# Reading substitutions in a minibinder against a Single Cache domain protein

The target is a Single Cache domain-containing protein from Burkholderiales.

Target sequence: MNIVTRSMIGFALAAACVVSSWAATKDEAIAQVNTAIAHIKKVGVEQAVKDINGNPEWKVKSMNVIVNDFKGVVLASSLNEKLVGKNTLEAKDPSGKAYVKEFMATATKGEGWVDYQFVNPETKKLEMRSMFVKKGVGFDGYVGVAITKQ

Starting binder sequence: MTKMEKLIEVIEEALEKVFKLREEYLKEDDPGADEIFQIEFFAIVGKVREKSKELFPDDPELLEEIVEVFKELYLVQLQEINDARDRRKRRRRQ

A model of the two together, with the target as the first chain:
């Protein structure tokens, strides 16, 4: 095996590892939501929101941890601080789905998955996303983590 | 006014709104704003969807044609916003 062949094999293995470490699974999204809820219970919603918005510990893979109130206002977003403070109640995806209203309805029932469309701003391609939402404890809202639907 | 004239009026209002939205976001340097631009854009399109379903409930193909035009416009505007941001970033590095 010559030097060029070994280098190509090493590159292919490294690329495969990098790609697999970027994708979050449904189980990972559920775990991250539960971790956020446990943190809210421990330190209260005001401190938890500050932590999620500011502390790099909450930047895990591509999982954007969202804390929303039941009026549609984003209280925290671990990956996109521009969302914080926005009222997204009337948000529609490209298919016309009122997905934030579905998040709220699903969280009111306790927990669940909501599918919606999202145009990835980097690739400009339409993606199917799925958000796991779960009703918060100790505040009037919920926690969510979205993944690209597998 | 006919149903089609009413729908055209709503489409023209939506076009005006999405072009105003474009002007706002052309100045935005933070790529995190791109998600907000998408939310605001498709909220405007949602009003067109509502009116089209109201006026032409038996013509889903008309609605899909209208929405496809807005989706194409969205992609064009997003590209313009990203290009303007990249051009400003390059000028600042020079």
């Amino acid at each position: 095996m010559n030097i060029v062949t070994r280098s190509m094999i090493g590159f292919a293995l490294a690329a495969a590892c990098v790609v697999s470490s970027w994708a979050a699974t449904k189980d990972e999204a559920i775990a991250q939501v539960n971790t956020a809820i446990a943190h809210i219970k421990k330190v209260g919603v005001e401190q938890a929101v500050k932590d999620i918005n500011g502390n790099p510990e909450w930047k895990v893979k591509s999982m954007n941890v969202i804390v929303n109130d039941f009026k549609g206002v984003v209280l925290a977003s671990s990956l996109n601080e521009k969302l914080v403070g926005k009222n997204t109640l009337e948000a529609k995806d490209p298919s016309g789905k009122a997905y934030v209203k579905e998040f709220m309805a699903t969280a009111t029932k306790g927990e669940g998955w909501v599918d919606y469309q999202f145009v990835n701003p980097e690739t400009k391609k339409l993606e199917m996303r799925s958000m796991f939402v779960k009703k918060g404890v100790g505040f009037d809202g919920y926690v969510g983590v979205a993944i690209t639907k597998q | 006014m006919t149903k089609m004239e009413k729908l055209i009026e709503v489409i023209e209002e939506a076009l005006e709104k999405v072009f105003k939205l474009r002007e706002e976001y052309l100045k935005e340097d933070d790529p995190g704003a791109d998600e907000i631009f998408q939310i605001e854009f498709f909220a405007i399109v949602g009003k067109v969807r509502e009116k089209s379903k109201e006026l032409f409930p038996d013509d889903p193909e008309l609605l899909e044609e209208i929405v496809e035009v807005f989706k194409e416009l969205y992609l064009v505007q997003l590209q313009e916003i990203n290009d303007a941001r990249d051009r400003r970033k390059r000028r600042r590095r020079q």

All structures and binding effects here are computational predictions, not measurements.

## 1. F42H

Predicted affinity after F42H stands far below that of the baseline, the best design so far. Phe42, in the binder's second helix, rests against Asp93 and Pro94 in a target loop. With histidine there, the model cannot place the binder reliably. Aromatic rings pack well against proline, and the smaller, more polar histidine ring is probably a poor stand-in.

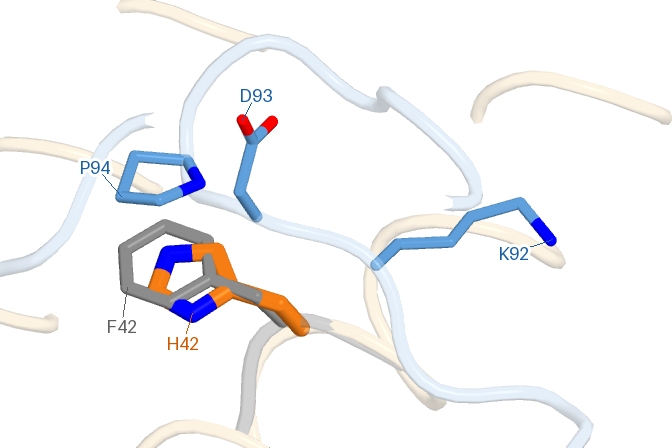
F42H beside target Lys92, Asp93 and Pro94, with the old side chain in gray, the new one in orange and target residues in blue. In every panel, a dashed line is a polar contact in that particular model; the discussion ignores those that don't recur across predictions.

## 2. Y74V

From what the model says, Y74V likely diminishes binding. Tyr74, in the binder's third helix, packs against Val119 on a target strand, which the shorter valine only grazes. Binder Leu78 picks up contact with Val119 but gives up target Lys124. Being hydrophobic is apparently not enough at position 74, and reach may be part of what is missing.

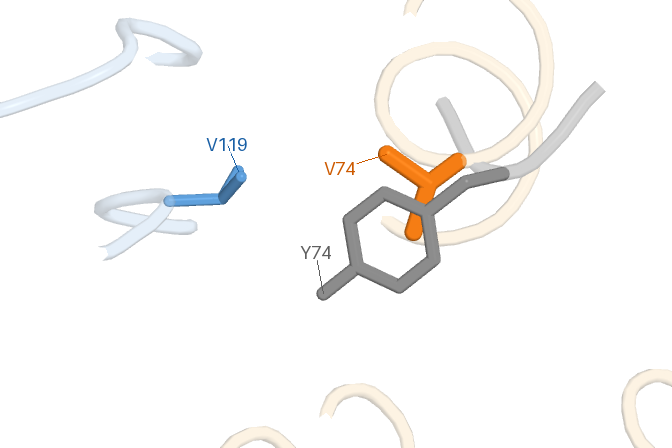
Y74V beside target Val119.

## 3. R49H

When R49H is applied, predicted binding should stay about the same. Arg49, in the binder's second helix, hydrogen-bonds to the backbone of target Pro94 and Ser95 and lies against Ser95 and Gly96. Histidine loses the bond to Pro94 but keeps the Ser95 bond and the Gly96 contact, which seems sufficient. The baseline retains arginine.

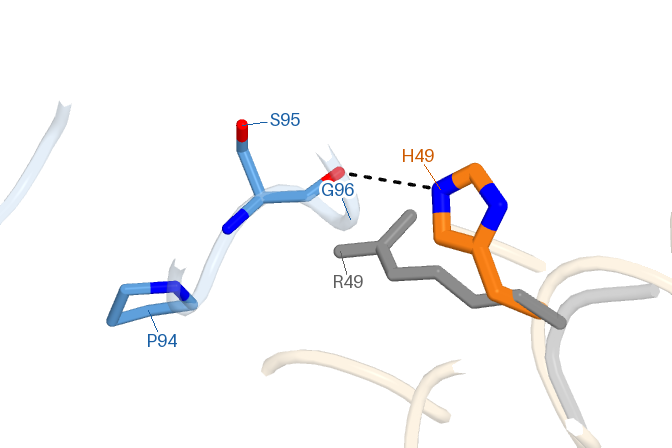
R49H beside target Pro94, Ser95 and Gly96.

## 4. F42D

Following F42D, the binder is predicted to bind much more weakly, and no dependable binding arrangement emerges. Aspartate removes the ring that covered target Pro94 and would bring a negative charge near target Asp93. Repulsion may contribute, but histidine also fares badly here, so losing the hydrophobic ring is the simpler shared explanation.

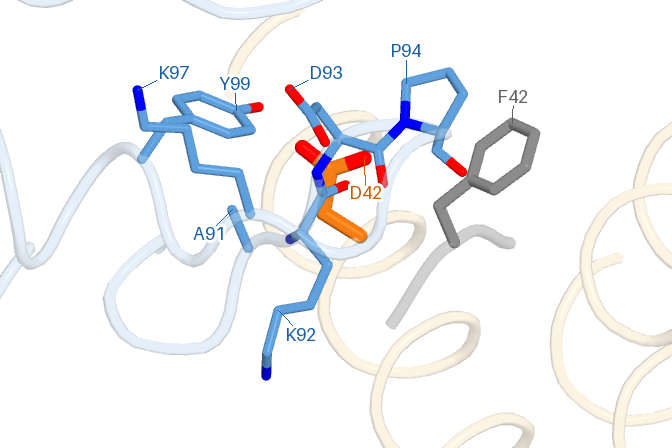
F42D, laid onto the earlier design's pose, with target Ala91, Lys92, Asp93, Pro94, Lys97 and Tyr99.

## 5. F42P

Swap in F42P and the modelled binder ends up far weaker, again without a trustworthy pose. Proline cannot reproduce phenylalanine's broad contact with target Asp93 and Pro94. It also lacks the backbone NH that a helix needs for its internal hydrogen bonds, so it may distort the binder's second helix. Phe42 stays.

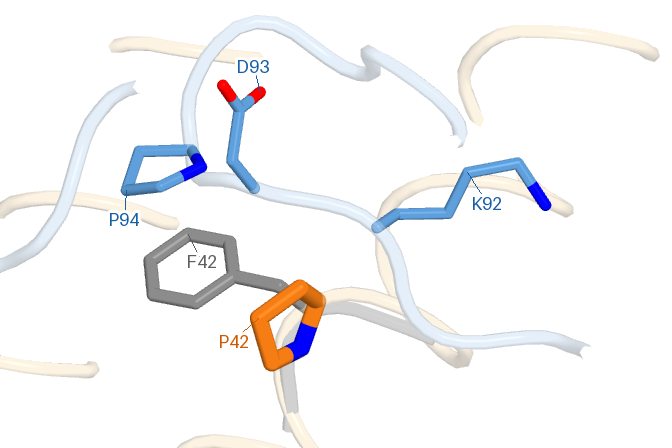
F42P, laid onto the earlier design's pose, with target Lys92, Asp93 and Pro94.

## 6. A43V

The way I read the prediction, A43V is a gain for binding. Ala43, in the binder's second helix, only brushes the target loop at Glu90 and Lys92. Valine keeps those light contacts and also reaches Ala91. Its extra methyl groups may fill a little empty space, though the contact change is modest. This candidate becomes the baseline.

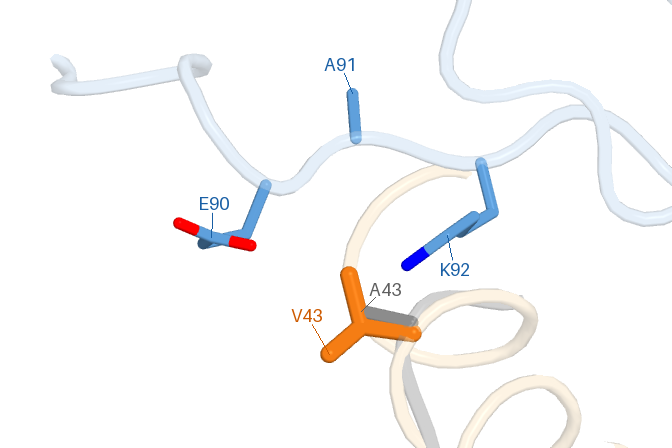
A43V beside target Glu90, Ala91 and Lys92.

## 7. G32S

Computed affinity after G32S falls below that of the baseline. Gly32, early in the binder's second helix, makes a backbone hydrogen bond to target Asn80. Serine preserves that bond, so the contacts do not explain the loss. One possibility is that the backbone approaches the target too closely to accommodate a side chain comfortably.

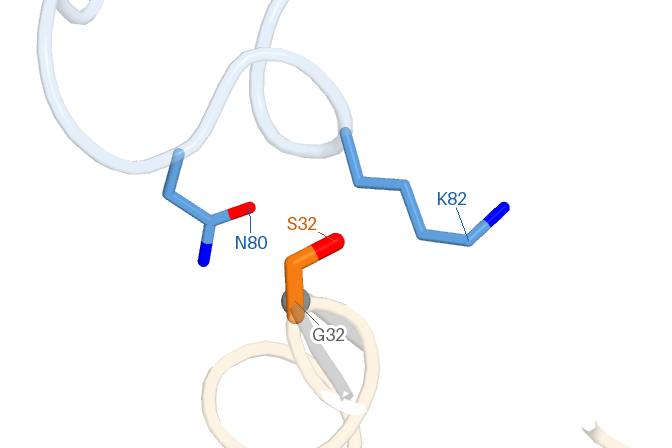
G32S beside target Asn80 and Lys82.

## 8. Q79T

The model suggests that Q79T has little or no effect on binding. Gln79, in the binder's third helix, lies against target Lys124, while the shorter threonine hardly reaches it. This particular contact therefore seems to contribute little. With no advantage to the substitution, the baseline keeps glutamine.

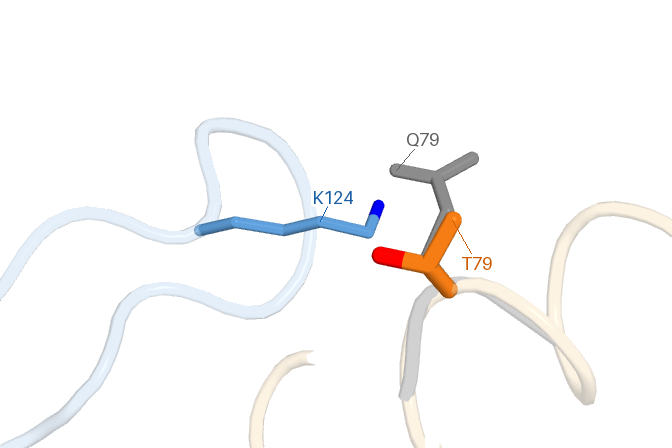
Q79T beside target Lys124.

## 9. D30H

With D30H applied, the predicted hold on the target weakens. Asp30, in the binder loop before the second helix, packs against target Lys82. Histidine keeps that contact and adds packing and a hydrogen bond with target Glu81, but binder Ala33 loses touch with Lys82. That loss, or the removal of a negative charge near the lysine, may outweigh the new bond.

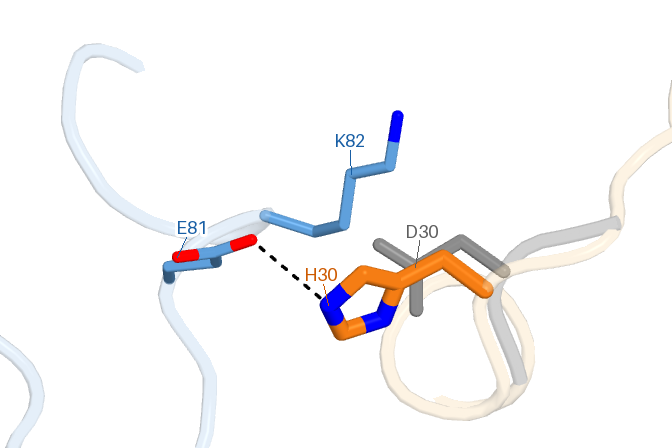
D30H beside target Glu81 and Lys82.

## 10. Q38H

Following Q38H, the binder is expected to bind far more weakly. Gln38, in the binder's second helix, packs on target Val119 and hydrogen-bonds to its backbone. Histidine does both and also touches target Pro94 and Phe118, while binder Gln79 gains a hydrogen bond to target Lys124.

The cost appears elsewhere: binder Asp34, Phe42 and Leu78 lose their contacts with target Pro121, Asp93 and Lys124, respectively. I infer that the ring fits poorly enough to unsettle the surrounding interface.

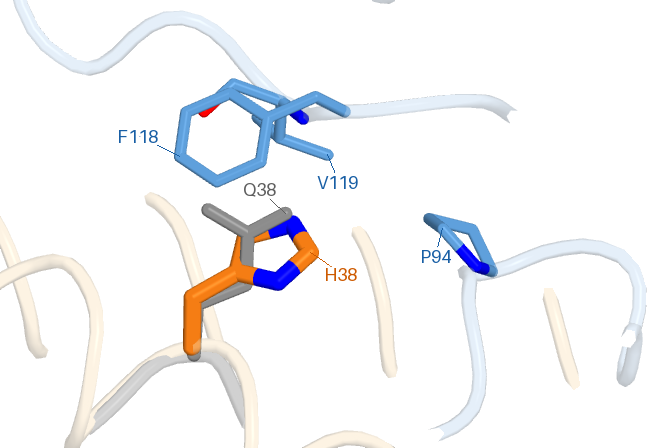
Q38H beside target Pro94, Phe118 and Val119.

## 11. G32E

Swap in G32E and the prediction is a much weaker binder. Glycine's backbone bond to target Asn80 gives way to a glutamate that packs on target Leu79, close to the like charge of target Glu81. The pose shifts. Binder Glu35 trades its hydrogen bond to target Asn80 for a salt bridge with target Arg129, and binder Ile36 and Ile39 gain packing, but binder Glu28 and Ala33 both let go of target Lys82.

Together with the serine result, this suggests a site with little room, where negative charge adds a further penalty.

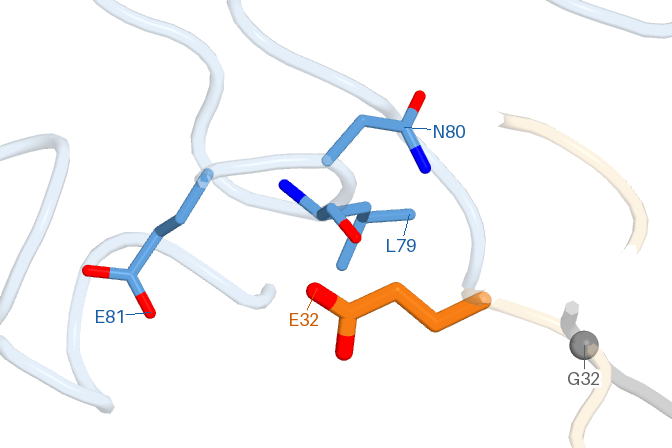
G32E with target Leu79, Asn80 and Glu81, the old binder laid onto the new pose.

## 12. Y74F

As I see the modelling, Y74F is a loss for binding. Removing tyrosine's hydroxyl leaves a ring that still packs on target Val119 and now touches Pro94 too, but the pose shifts. Binder Glu35, Ile36 and Ile39 find new partners, while binder Gly32, Ala33 and Asp34 lose target Asn80, Lys82 and Pro121, respectively.

Since valine also does worse, the whole tyrosine side chain may help seat the binder. The contacts reveal no specific role for its hydroxyl.

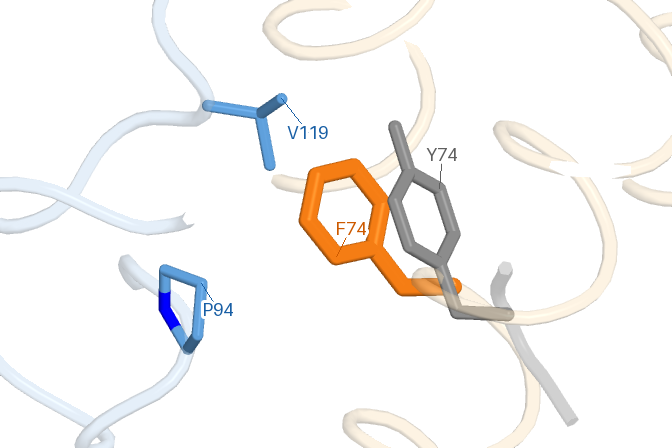
Y74F beside target Pro94 and Val119.

## 13. L78V

Predicted affinity after L78V sits below the baseline's. Leu78, in the binder's third helix, packs against target Pro121 and Lys124, whereas valine makes no lasting contact with the target. Binder Arg49 also loses its packing on target Ser95. Leucine's extra length is probably needed to span the gap to the proline ring and the lysine's hydrocarbon chain.

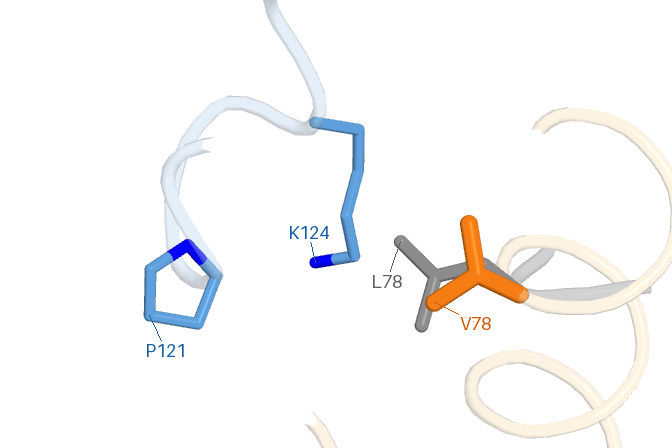
L78V beside target Pro121 and Lys124.

## 14. V43N

According to the model, V43N likely reduces binding. Asparagine exchanges valine's light contacts with target Glu90, Ala91 and Lys92 for a hydrogen bond to the Lys92 backbone. A polar group must shed water to make such a bond, so the net benefit can be small. With valine ahead of both alanine and asparagine, this position seems to prefer modest nonpolar bulk.

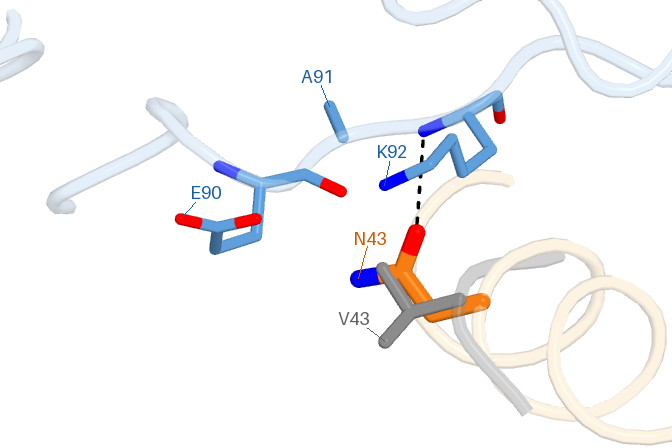
V43N beside target Glu90, Ala91 and Lys92.

## 15. E50D

When E50D is applied, binding should weaken in the model. Glu50, in the binder's second helix, only just reaches target Lys92, and aspartate, shorter by a carbon, has no persistent target contact. So faint a contact explains little by itself. The charge may now be too far from the lysine, or aspartate's lower helix preference may matter.

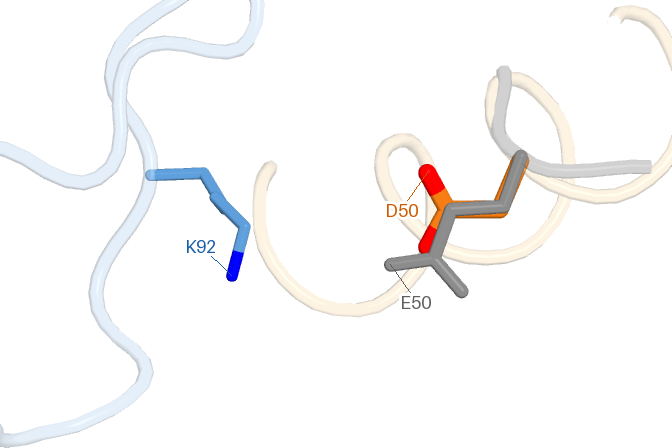
E50D beside target Lys92.

## 16. Q38R

Following Q38R, computed binding is far weaker. Arginine packs on target Phe118 but loses glutamine's packing and backbone hydrogen bond at Val119. Binder Leu75 gains contact with Val119, yet binder Asp34, Glu35 and Phe42 lose target Pro121, Phe118 and Asp93, respectively. Histidine also cost the Asp34 and Phe42 contacts, which suggests that bulkier side chains at position 38 disturb their neighbors.

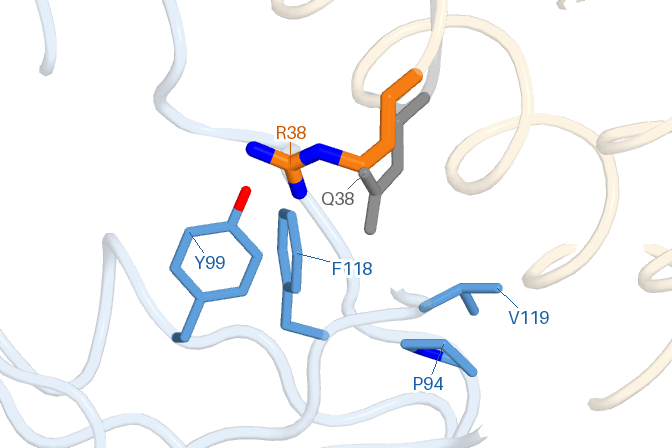
Q38R with target Pro94, Tyr99, Phe118 and Val119.

## 17. K71F

Swap in K71F and the binder ends up stronger in the prediction. Lys71, in the binder's third helix, packs only on target Pro94. Phenylalanine keeps that contact and extends to Val119 and Leu126 on the target's strands. These residues form a nonpolar patch, which plausibly suits an aromatic ring better than a flexible, charged chain. The substitution joins A43V in the baseline.

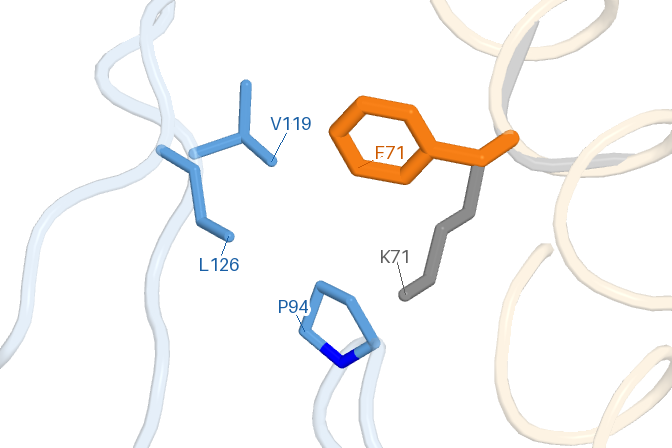
K71F beside target Pro94, Val119 and Leu126.

## 18. I36Y

The way I see it, I36Y is a predicted gain for binding. In the baseline, Ile36 of the binder's second helix packs on target Lys82 and Lys86. Tyrosine packs on Leu83 and Lys86 and hydrogen-bonds to the backbone of target Asn87. Binder Val43 also settles more firmly against target Glu90. A ring with a polar tip seems well matched to this mixed surface, and the substitution is kept.

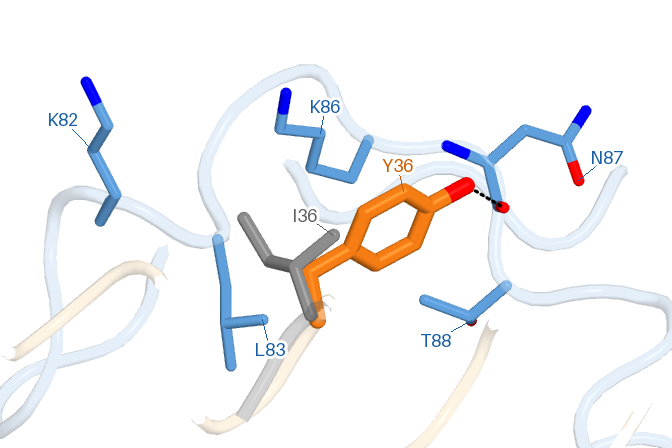
I36Y with target Lys82, Leu83, Lys86, Asn87 and Thr88.

## The final design and what the target wants

The best design carries I36Y, A43V and K71F. Its interface is modelled with confidence, and it is predicted to bind far better than the starting design.

Final binder sequence: MTKMEKLIEVIEEALEKVFKLREEYLKEDDPGADEYFQIEFFVIVGKVREKSKELFPDDPELLEEIVEVFFELYLVQLQEINDARDRRKRRRRQ

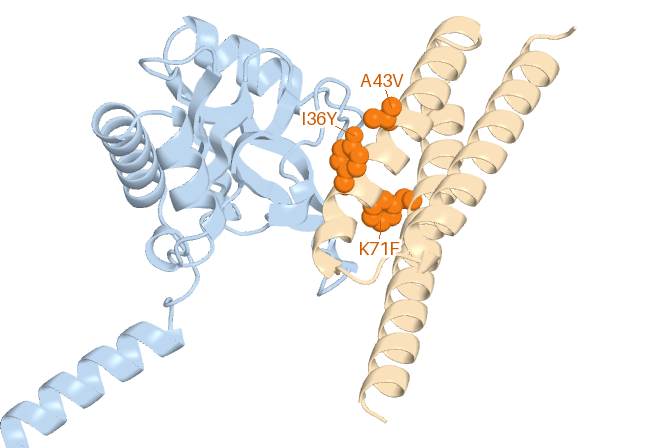
The final complex, with the target in pale blue, the binder in pale orange and the side chains that differ from the start as orange spheres.

The predictions favor aromatic cover over target Pro94, Val119 and Leu126, supplied by binder Phe42, Phe71 and Tyr74. They also favor binder Gln38, which hydrogen-bonds to the target's Val119 backbone, and the reach of binder Leu78 toward target Lys124.

Along the target stretch from Asn80 to Lys92, they favor glycine at binder position 32, tyrosine at 36 for packing and a backbone hydrogen bond, and a compact nonpolar valine at 43. Acidic binder residues appear useful near the target's lysines: Asp30 and the salt-bridging Glu28 by Lys82, and Glu50 by Lys92, though Glu28 was never varied. Binder positions 49 and 79 look more forgiving, accepting histidine and threonine, respectively.

The changes to avoid, by these predictions, are polar residues or proline at binder position 42, bulkier residues at 38, a side chain at 32 (especially an acidic one), and trimming the side chains at 50, 74 or 78. An added hydrogen bond or contact is no guarantee of improvement, and the model tends to favor those that leave the rest of the interface in place.